Minibinder variants against a bacterial thiol-disulfide oxidoreductase

The target is a bacterial thiol-disulfide oxidoreductase.

Target sequence: MYAMKSKIIQLFCLLLLFACQKNDIEVFNGSNTNLTKLEGSWVVINYWADWCAPCIKEIPELNEFAHENKDIFVFTFNFDQLDQEDLAPVANKFNIKVPSLVTHPRDIWGIQTPPAVPATFFINPNGELSLSLFRPQTKDALNDILLDLKQAF

Starting binder, the first reference: GERRLELEATLRILEHALENDTHPAAIIPPSPSRRQVEREREDWRRQAEEVRRQMREVRRQLALV

Co-folded model of the target and the binder:
């Protein structure tokens, strides 16, 4: 009787450990996540800033790209590293529909911060940086690039 | 077949990466020092050289398929 109750308690504790997956990647305008949930999918990260006019002009193209590619993860990342409180009004002002990483991509994937913005990074399903682009993109260009990356992978 | 398609896609990807070499200075952070701007231009030139090296290798592999 006592040994059976101890094993049931141990099984219950193991189940709680599996249910306690931490979402250590903080996201604005989307669900917090973790690297395990992102692996197995392509990830696209757009670095931007409010002082970057080409970044602002690119935002509608990025929104449409994300809308058309629901099988991948598309994030923005603010180059000035605004926290959620400061990011929210700026993201709303520029009509950013794409979720924003608050956790720095350097801390998630170890990728180097781009020297300028806009920058668009493509991370493959193994969590590896496959392509870095340091210029604004159209939706059609992003779709063509994604297709080629999938083909080469 | 599939190897050729993969190499051709890789070449197009590298061509997109090479276009970074035309990066306009206006998208550099608003208060860069002259030394910082020059380091960033050197870094982009080094990246372009590496991309051209990779493109030569991909073209060599395509010639074997």
């Amino acid at each position: 009787m006592y040994a059976m109750k101890s094993k049931i308690i141990q099984l219950f504790c193991l189940l709680l450990l599996f249910a306690c997956q931490k979402n250590d990647i903080e996201v604005f305008n989307g669900s917090n996540t973790n690297l395990t949930k992102l692996e197995g999918s392509w990830v696209v990260i757009n670095y931007w800033a409010d002082w970057c006019a080409p970044c602002i002009k690119e935002i509608p193209e990025l929104n449409e790209f994300a809308h058309e590619n629901k099988d991948i993860f598309v994030f923005t990342f603010n180059f000035d590293q605004l926290d959620q409180e400061d990011l929210a009004p700026v993201a709303n002002k520029f009509n950013i529909k794409v979720p924003s990483l608050v956790t720095h991509p350097r801390d998630i994937w170890g990728i180097q911060t781009p020297p300028a913005v806009p920058a668009t990074f493509f991370i493959n399903p193994n969590g590896e940086l496959s392509l870095s682009l340091f210029r604004p993109q159209t939706k059609d260009a992003l779709n063509d690039i994604l297709l080629d990356l999938k083909q080469a992978f | 077949g599939e190897r050729r398609l993969e190499l051709e896609a890789t070449l197009r990807i590298l061509e997109h990466a090479l276009e970074n070499d035309t990066h306009p200075a206006a998208i550099i952070p608003p208060s860069p020092s002259r030394r910082q701007v020059e380091r960033e231009r050197e870094d982009w030139r080094r990246q372009a050289e590496e991309v051209r090296r990779q493109m030569r290798e991909v073209r060599r592999q395509l010639a074997l398929v």

All structures and binding effects here are computed predictions, not experimental measurements.

Q: What is P29→I likely to do to binding?

A: Likely diminish it, so the reference stays. The binder's loop proline rests against target W51 and F79. Its rigid ring may shape the loop to meet them, but the mutant cannot be placed reliably.

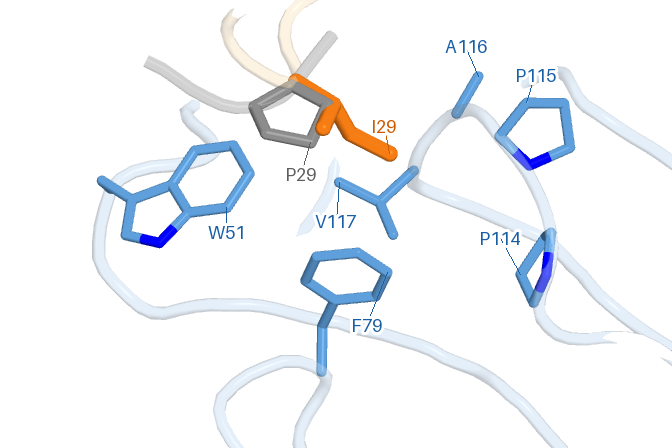
P29→I near target W51 and F79, with the old side chain gray, the new one orange and target residues blue. These views use one predicted model apiece and draw its polar contacts as dashes; the text counts only contacts that most of the models share.

Q: Does N20→V damage binding?

A: It does; predicted binding suffers badly, and the change is dropped. In the binder's first helix, N20 hydrogen-bonds to target R135 and the backbone of S132 and F134. Valine's side chain cannot form such bonds, a plausible cause, although the mutant's placement is uncertain.

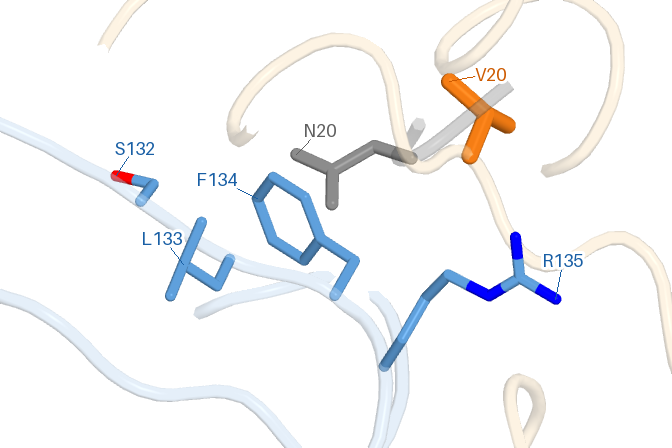
N20→V with target S132, L133, F134 and R135.

Q: Does binding survive H23→Y intact?

A: No, it is predicted to weaken, so H23 stays. This loop histidine has no consistent target contact in the reference, and the mutant has no dependable modelled position, leaving the loss unexplained.

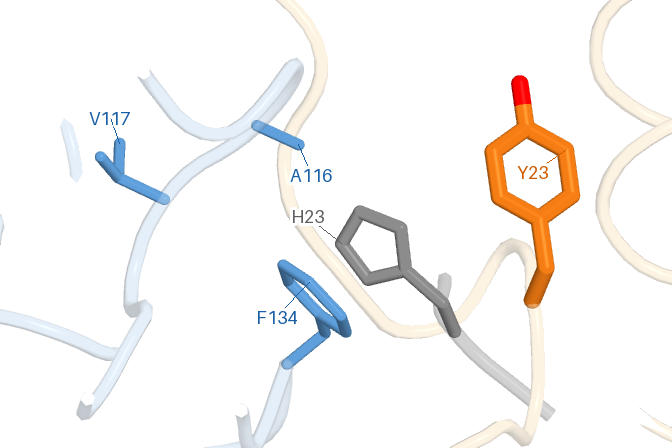
H23→Y with target A116, V117 and F134.

Q: What is E6→K likely to do to binding?

A: Likely enhance it, and this mutant becomes the reference. E6, in the first helix, only grazes target Q151 and A152; lysine grazes these and F153. Elsewhere, binder A9 gains contact with target A152, while binder H16 meets target L131 and adds a hydrogen bond to R135. The benefit may therefore be indirect.

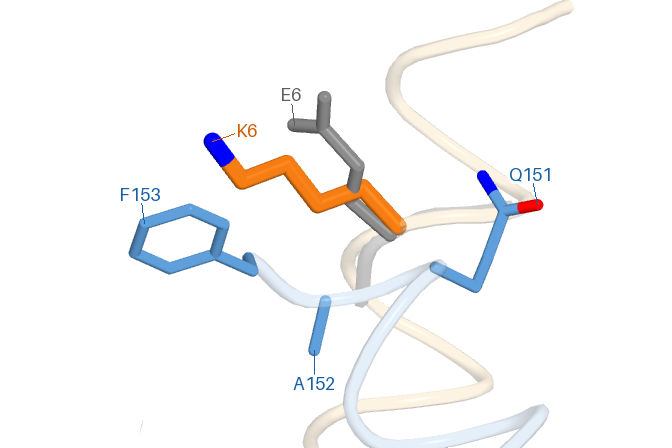
E6→K with target Q151, A152 and F153.

Q: Does H16→R harm binding?

A: It doesn't; predicted binding is about level, and the reference stands. Arginine preserves this helix position's contact with target I145 and its backbone hydrogen bond to R135. It loses the L131 contact and the other R135 bond, perhaps offset by a new salt bridge to target D148.

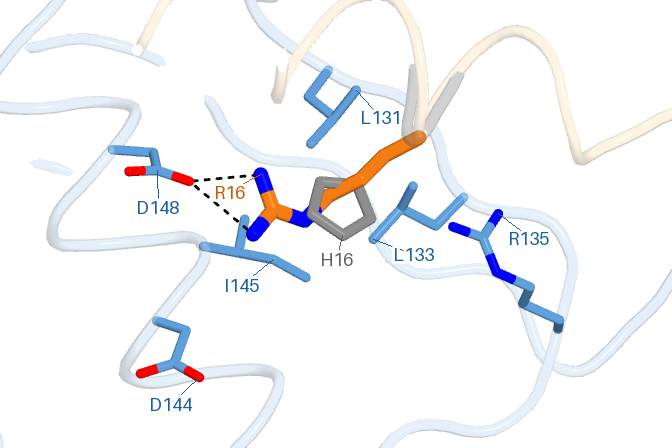
H16→R with target L131, R135, I145 and D148.

Q: Does binding come through H16→W intact?

A: No, it is predicted to weaken sharply, and H16 stays. Tryptophan lies against target A141 and I145 and hydrogen-bonds to D148, but gives up L131 and all bonding to R135. Histidine and arginine both hold R135, suggesting that the bulky ring disrupts a useful link.

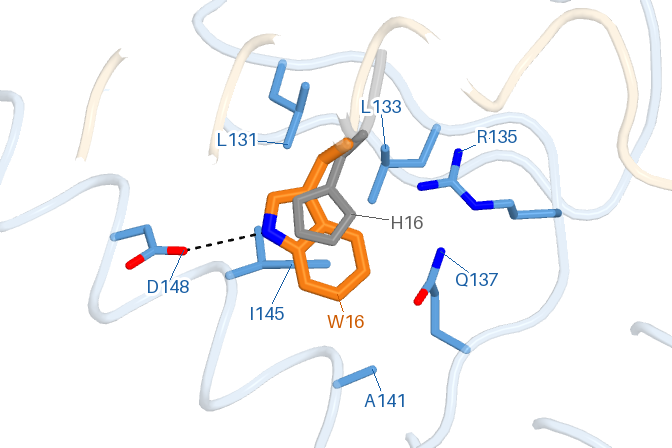
H16→W with target R135, A141, I145 and D148.

Q: How is N20→I likely to affect binding?

A: It likely diminishes it, so N20 stays. Isoleucine touches only target F134, losing the L133 contact and asparagine's hydrogen bonds. Binder H16 also loses a bond to target R135. As with valine, a branched, nonpolar side chain seems a poor partner for the target's polar backbone.

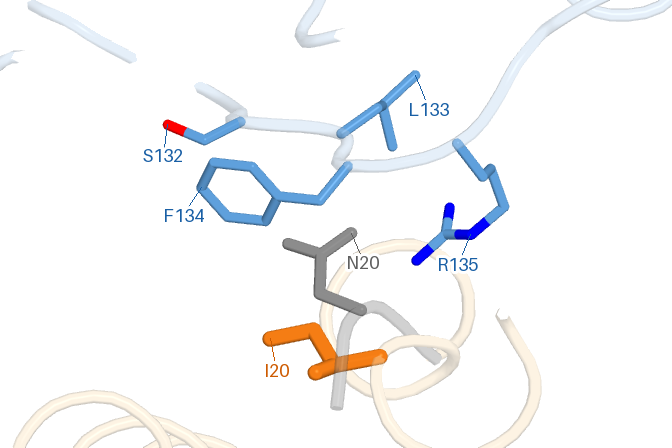
N20→I with target S132 through R135.

Q: Does I13→L damage binding?

A: It doesn't; modelled binding is stable, and the reference keeps I13. Leucine still reaches from the first helix to target D148 and L149, though not L131. Binder H16 and H23 lose contact with target L131 and P136, respectively. A similarly sized hydrophobic side chain apparently suffices.

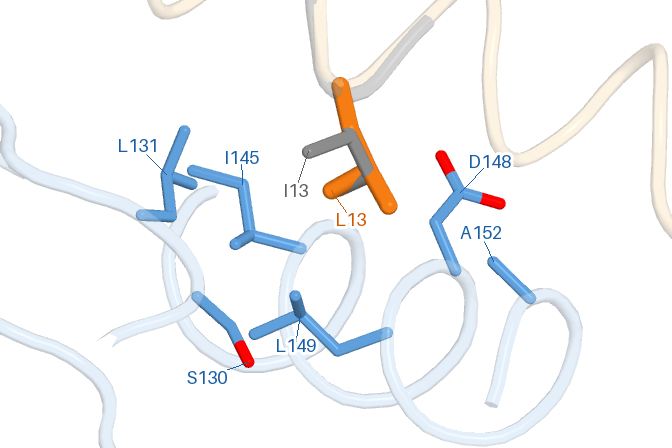
I13→L with target L131, D148 and L149.

Q: Does binding survive N20→H intact?

A: No, it is expected to weaken, and the change is dropped. Histidine retains only the contact with target F134. Binder E40 gains target P115, but binder H16 loses a bond to target R135, and binder H23 and A25 leave target P136. Polarity alone seems insufficient; the ring probably cannot reproduce asparagine's hydrogen-bond geometry.

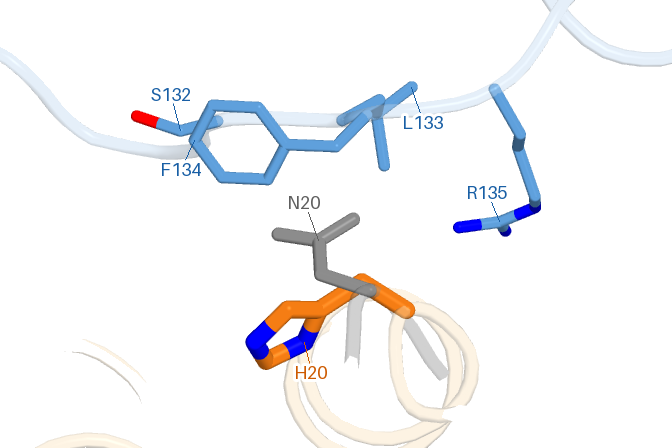
N20→H with target S132 through R135.

Q: What is P32→W likely to do to binding?

A: Likely enhance it, making this mutant the reference. The loop proline has no lasting target contact, whereas tryptophan reaches target F79, T113 and P115. Its broad ring plausibly extends the interface by covering mostly nonpolar surface.

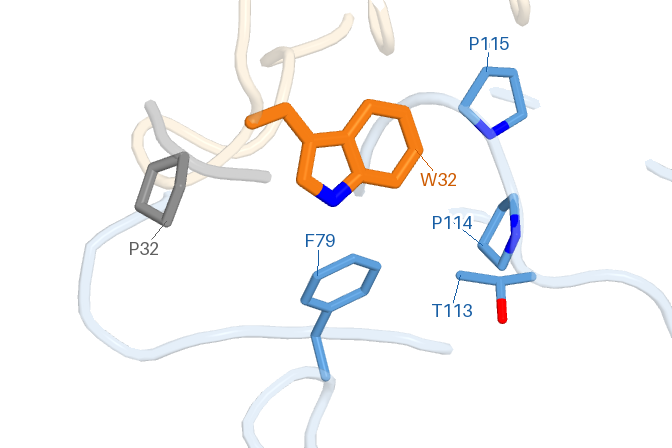
P32→W with target F79, T113 and P115, the old binder overlaid on the new pose.

Q: Does I28→F harm binding?

A: It doesn't; predicted binding improves, and the change joins the reference. Isoleucine only skims target W51, P115 and A116, while phenylalanine settles against the latter two, probably fitting the loop more snugly. Binder L5, A25 and A26 gain contacts with target Q151, R135 and A116, respectively. The gain comes even though binder H16 loses target L131 and a bond to R135, and binder H23 no longer leans on that arginine.

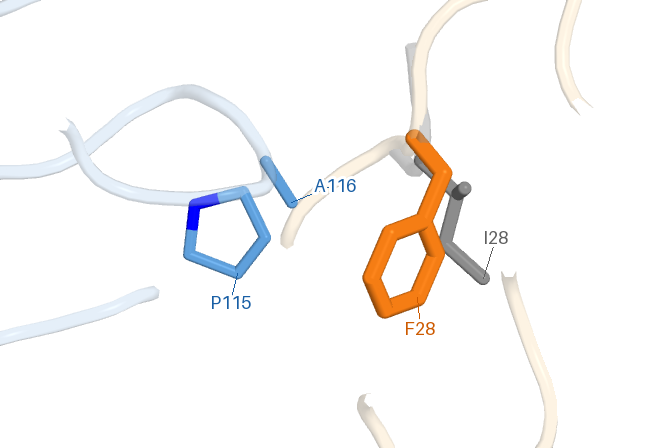
I28→F with target P115 and A116.

Q: Does binding come through I27→L intact?

A: Yes, it is predicted to hold, and the reference stands. Leucine trades target W51 for C52, retaining P54 and the backbone-to-backbone hydrogen bond with V117. That bond needs no particular side chain, which may explain this loop position's tolerance.

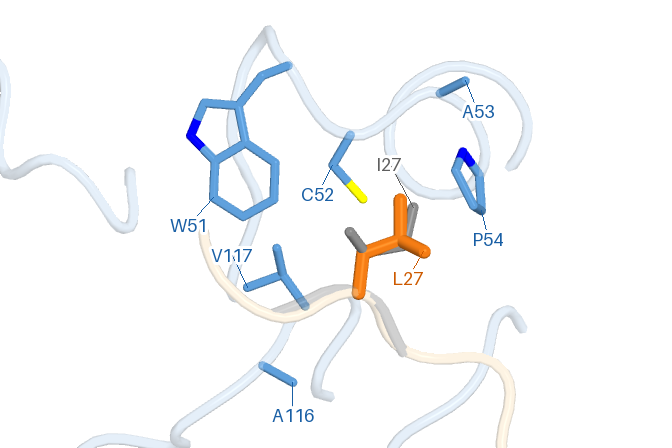
I27→L with target W51, C52, P54 and V117.

Q: What is L5→H likely to do to binding?

A: Likely nothing much, so L5 stays. Leucine, early in the first helix, rests on target Q151, which histidine merely brushes. This contact appears to contribute little.

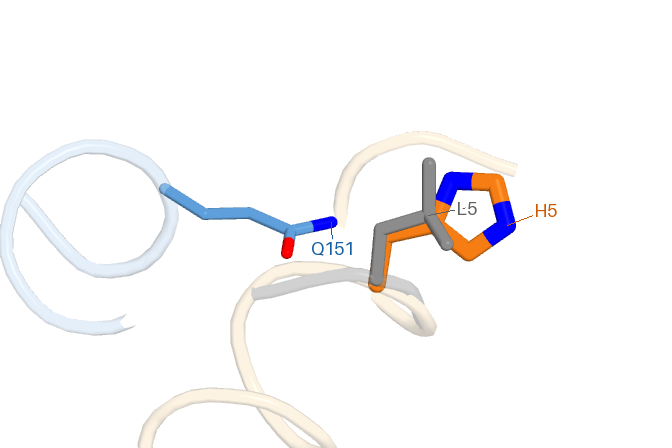
L5→H with target Q151.

Q: Does D21→L damage binding?

A: It doesn't; computed binding improves, and this mutant becomes the reference. Aspartate, late in the first helix, has no stable target partner, while leucine lies against target F134, plausibly shielding its ring from water. Binder N20 shifts a hydrogen bond from the backbone of target S132 to that of R135 and nestles against that residue. Binder A25 gains a backbone bond with target F134, and binder L5 leaves target Q151.

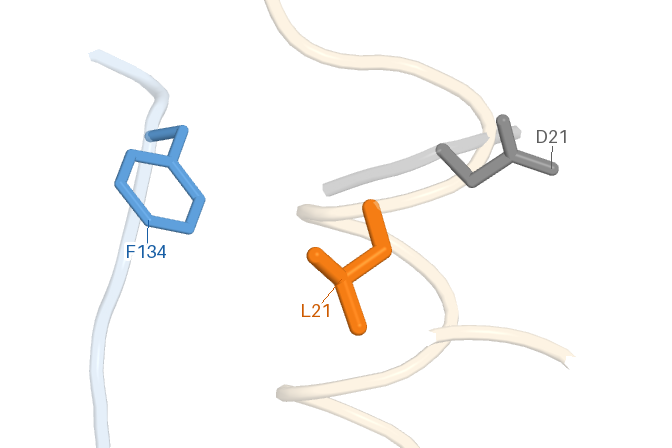
D21→L with target F134.

Q: Does binding survive A25→M intact?

A: Yes, predicted binding is about the same, and A25 stays. Methionine keeps the loop's backbone bond to target F134 and its contact with R135, and adds P136. Binder E19 also gains a salt bridge to target R135, yet these additions bring no clear benefit.

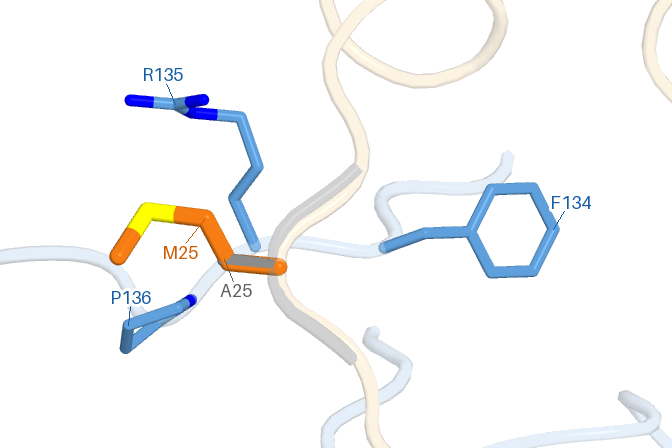
A25→M with target F134, R135 and P136.

Q: How is A25→K likely to affect binding?

A: Likely very little, so the reference stands. Lysine likewise keeps alanine's contacts and adds target P136, but brings positive charge near target R135. An accompanying salt bridge from binder E19 to that arginine may ease the repulsion. The backbone bond shared by alanine, methionine and lysine probably matters more than the side chain.

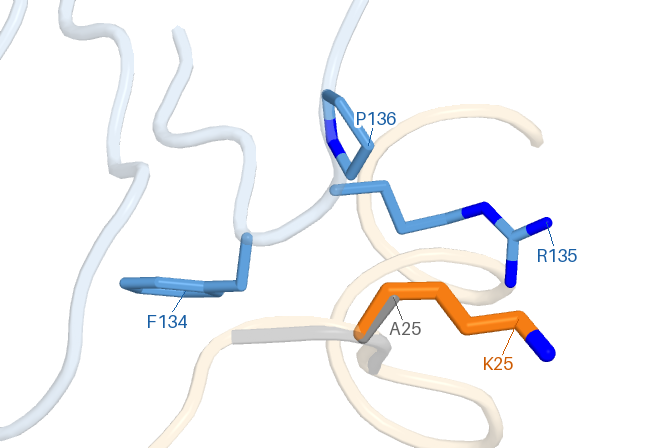
A25→K with target F134, R135 and P136.

Q: Does I27→Q harm binding?

A: It doesn't; modelled binding is steady, and I27 stays. Glutamine loses target W51 but preserves the P54 contact and the backbone bond to V117. Together with leucine, this suggests that the position needs neither the W51 contact nor a strictly nonpolar side chain.

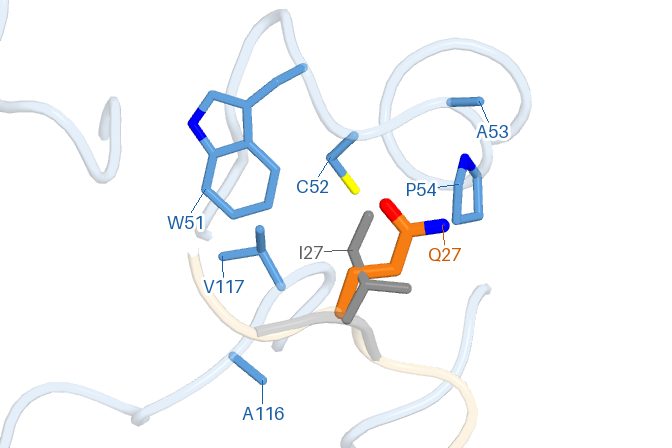
I27→Q with target W51, P54 and V117.

Q: Does binding come through F28→W intact?

A: Yes, it is predicted to be essentially unchanged, and F28 stays. Both rings cover target P115 and A116. The larger one finds no new partner, so phenylalanine seems big enough.

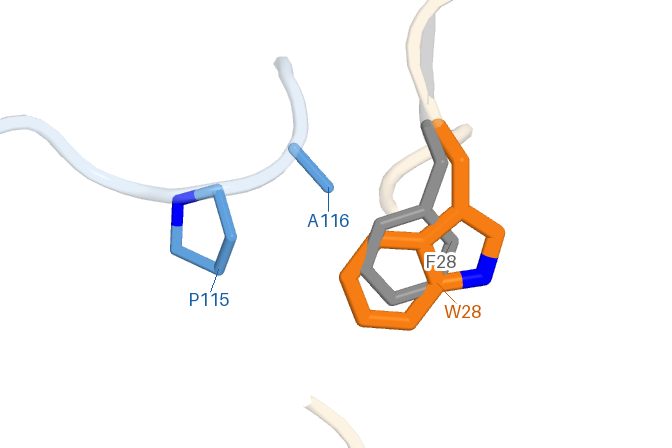
F28→W with target P115 and A116.

Q: What is N20→E likely to do to binding?

A: Likely little, and the reference keeps N20. Unlike valine, isoleucine and histidine in earlier references, glutamate is seen to maintain hydrogen bonds to the target backbone, here at F134 and R135, which may explain its tolerance. It stops leaning on target F134 but adds a salt bridge to R135 and a hydrogen bond to Q137. Binder E19 also pairs with target R135, while binder H23 loses its bond to that arginine and binder A9 leaves target D148, possibly cancelling the gains.

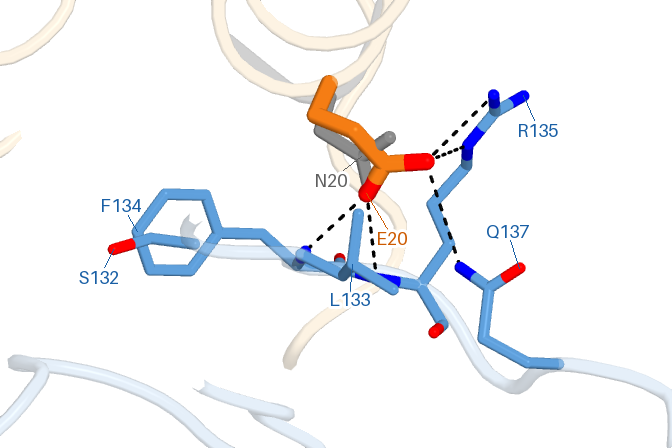
N20→E with target L133, F134, R135 and Q137.

The best design carries E6→K/D21→L/I28→F/P32→W. It has a confidently modelled interface and is predicted to bind far better than the start.

Final sequence: GERRLKLEATLRILEHALENLTHPAAIFPPSWSRRQVEREREDWRRQAEEVRRQMREVRRQLALV

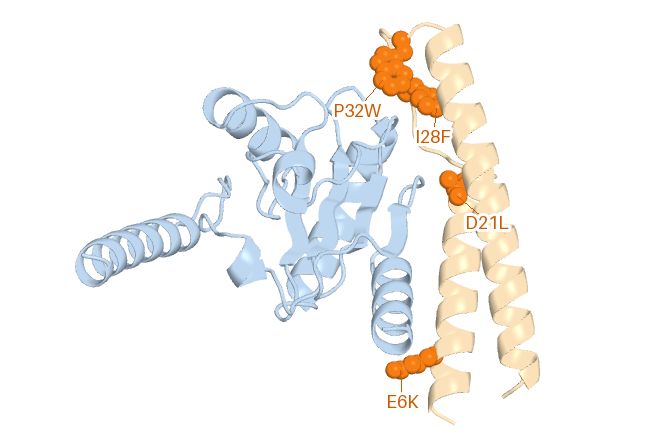
The final complex, with the target pale blue, the binder pale orange and side chains that differ from the start as orange spheres.

Against this target, the predictions favor a first helix that sets A9, I13 and H16 against the target helix spanning I145 to A152, with binder R12 forming a salt bridge to target D148. Binder position 20 does best with a side chain that hydrogen-bonds to the target backbone around F134, either asparagine or glutamate. Leucine is preferred to aspartate at 21, beside target F134, and lysine to glutamate at 6, for less clear reasons.

In the binder loop, they favor aromatic rings at 28 and 32 against target P115, and proline at 29 against target W51 and F79. Binder positions 25 and 27 bond through their backbones to target F134 and V117 and accept varied side chains. Binder W44, never varied, meets target P115, A116 and F134 from the second helix. The predictions argue against valine, isoleucine or histidine at binder position 20, tryptophan at 16, tyrosine at 23 and isoleucine at 29.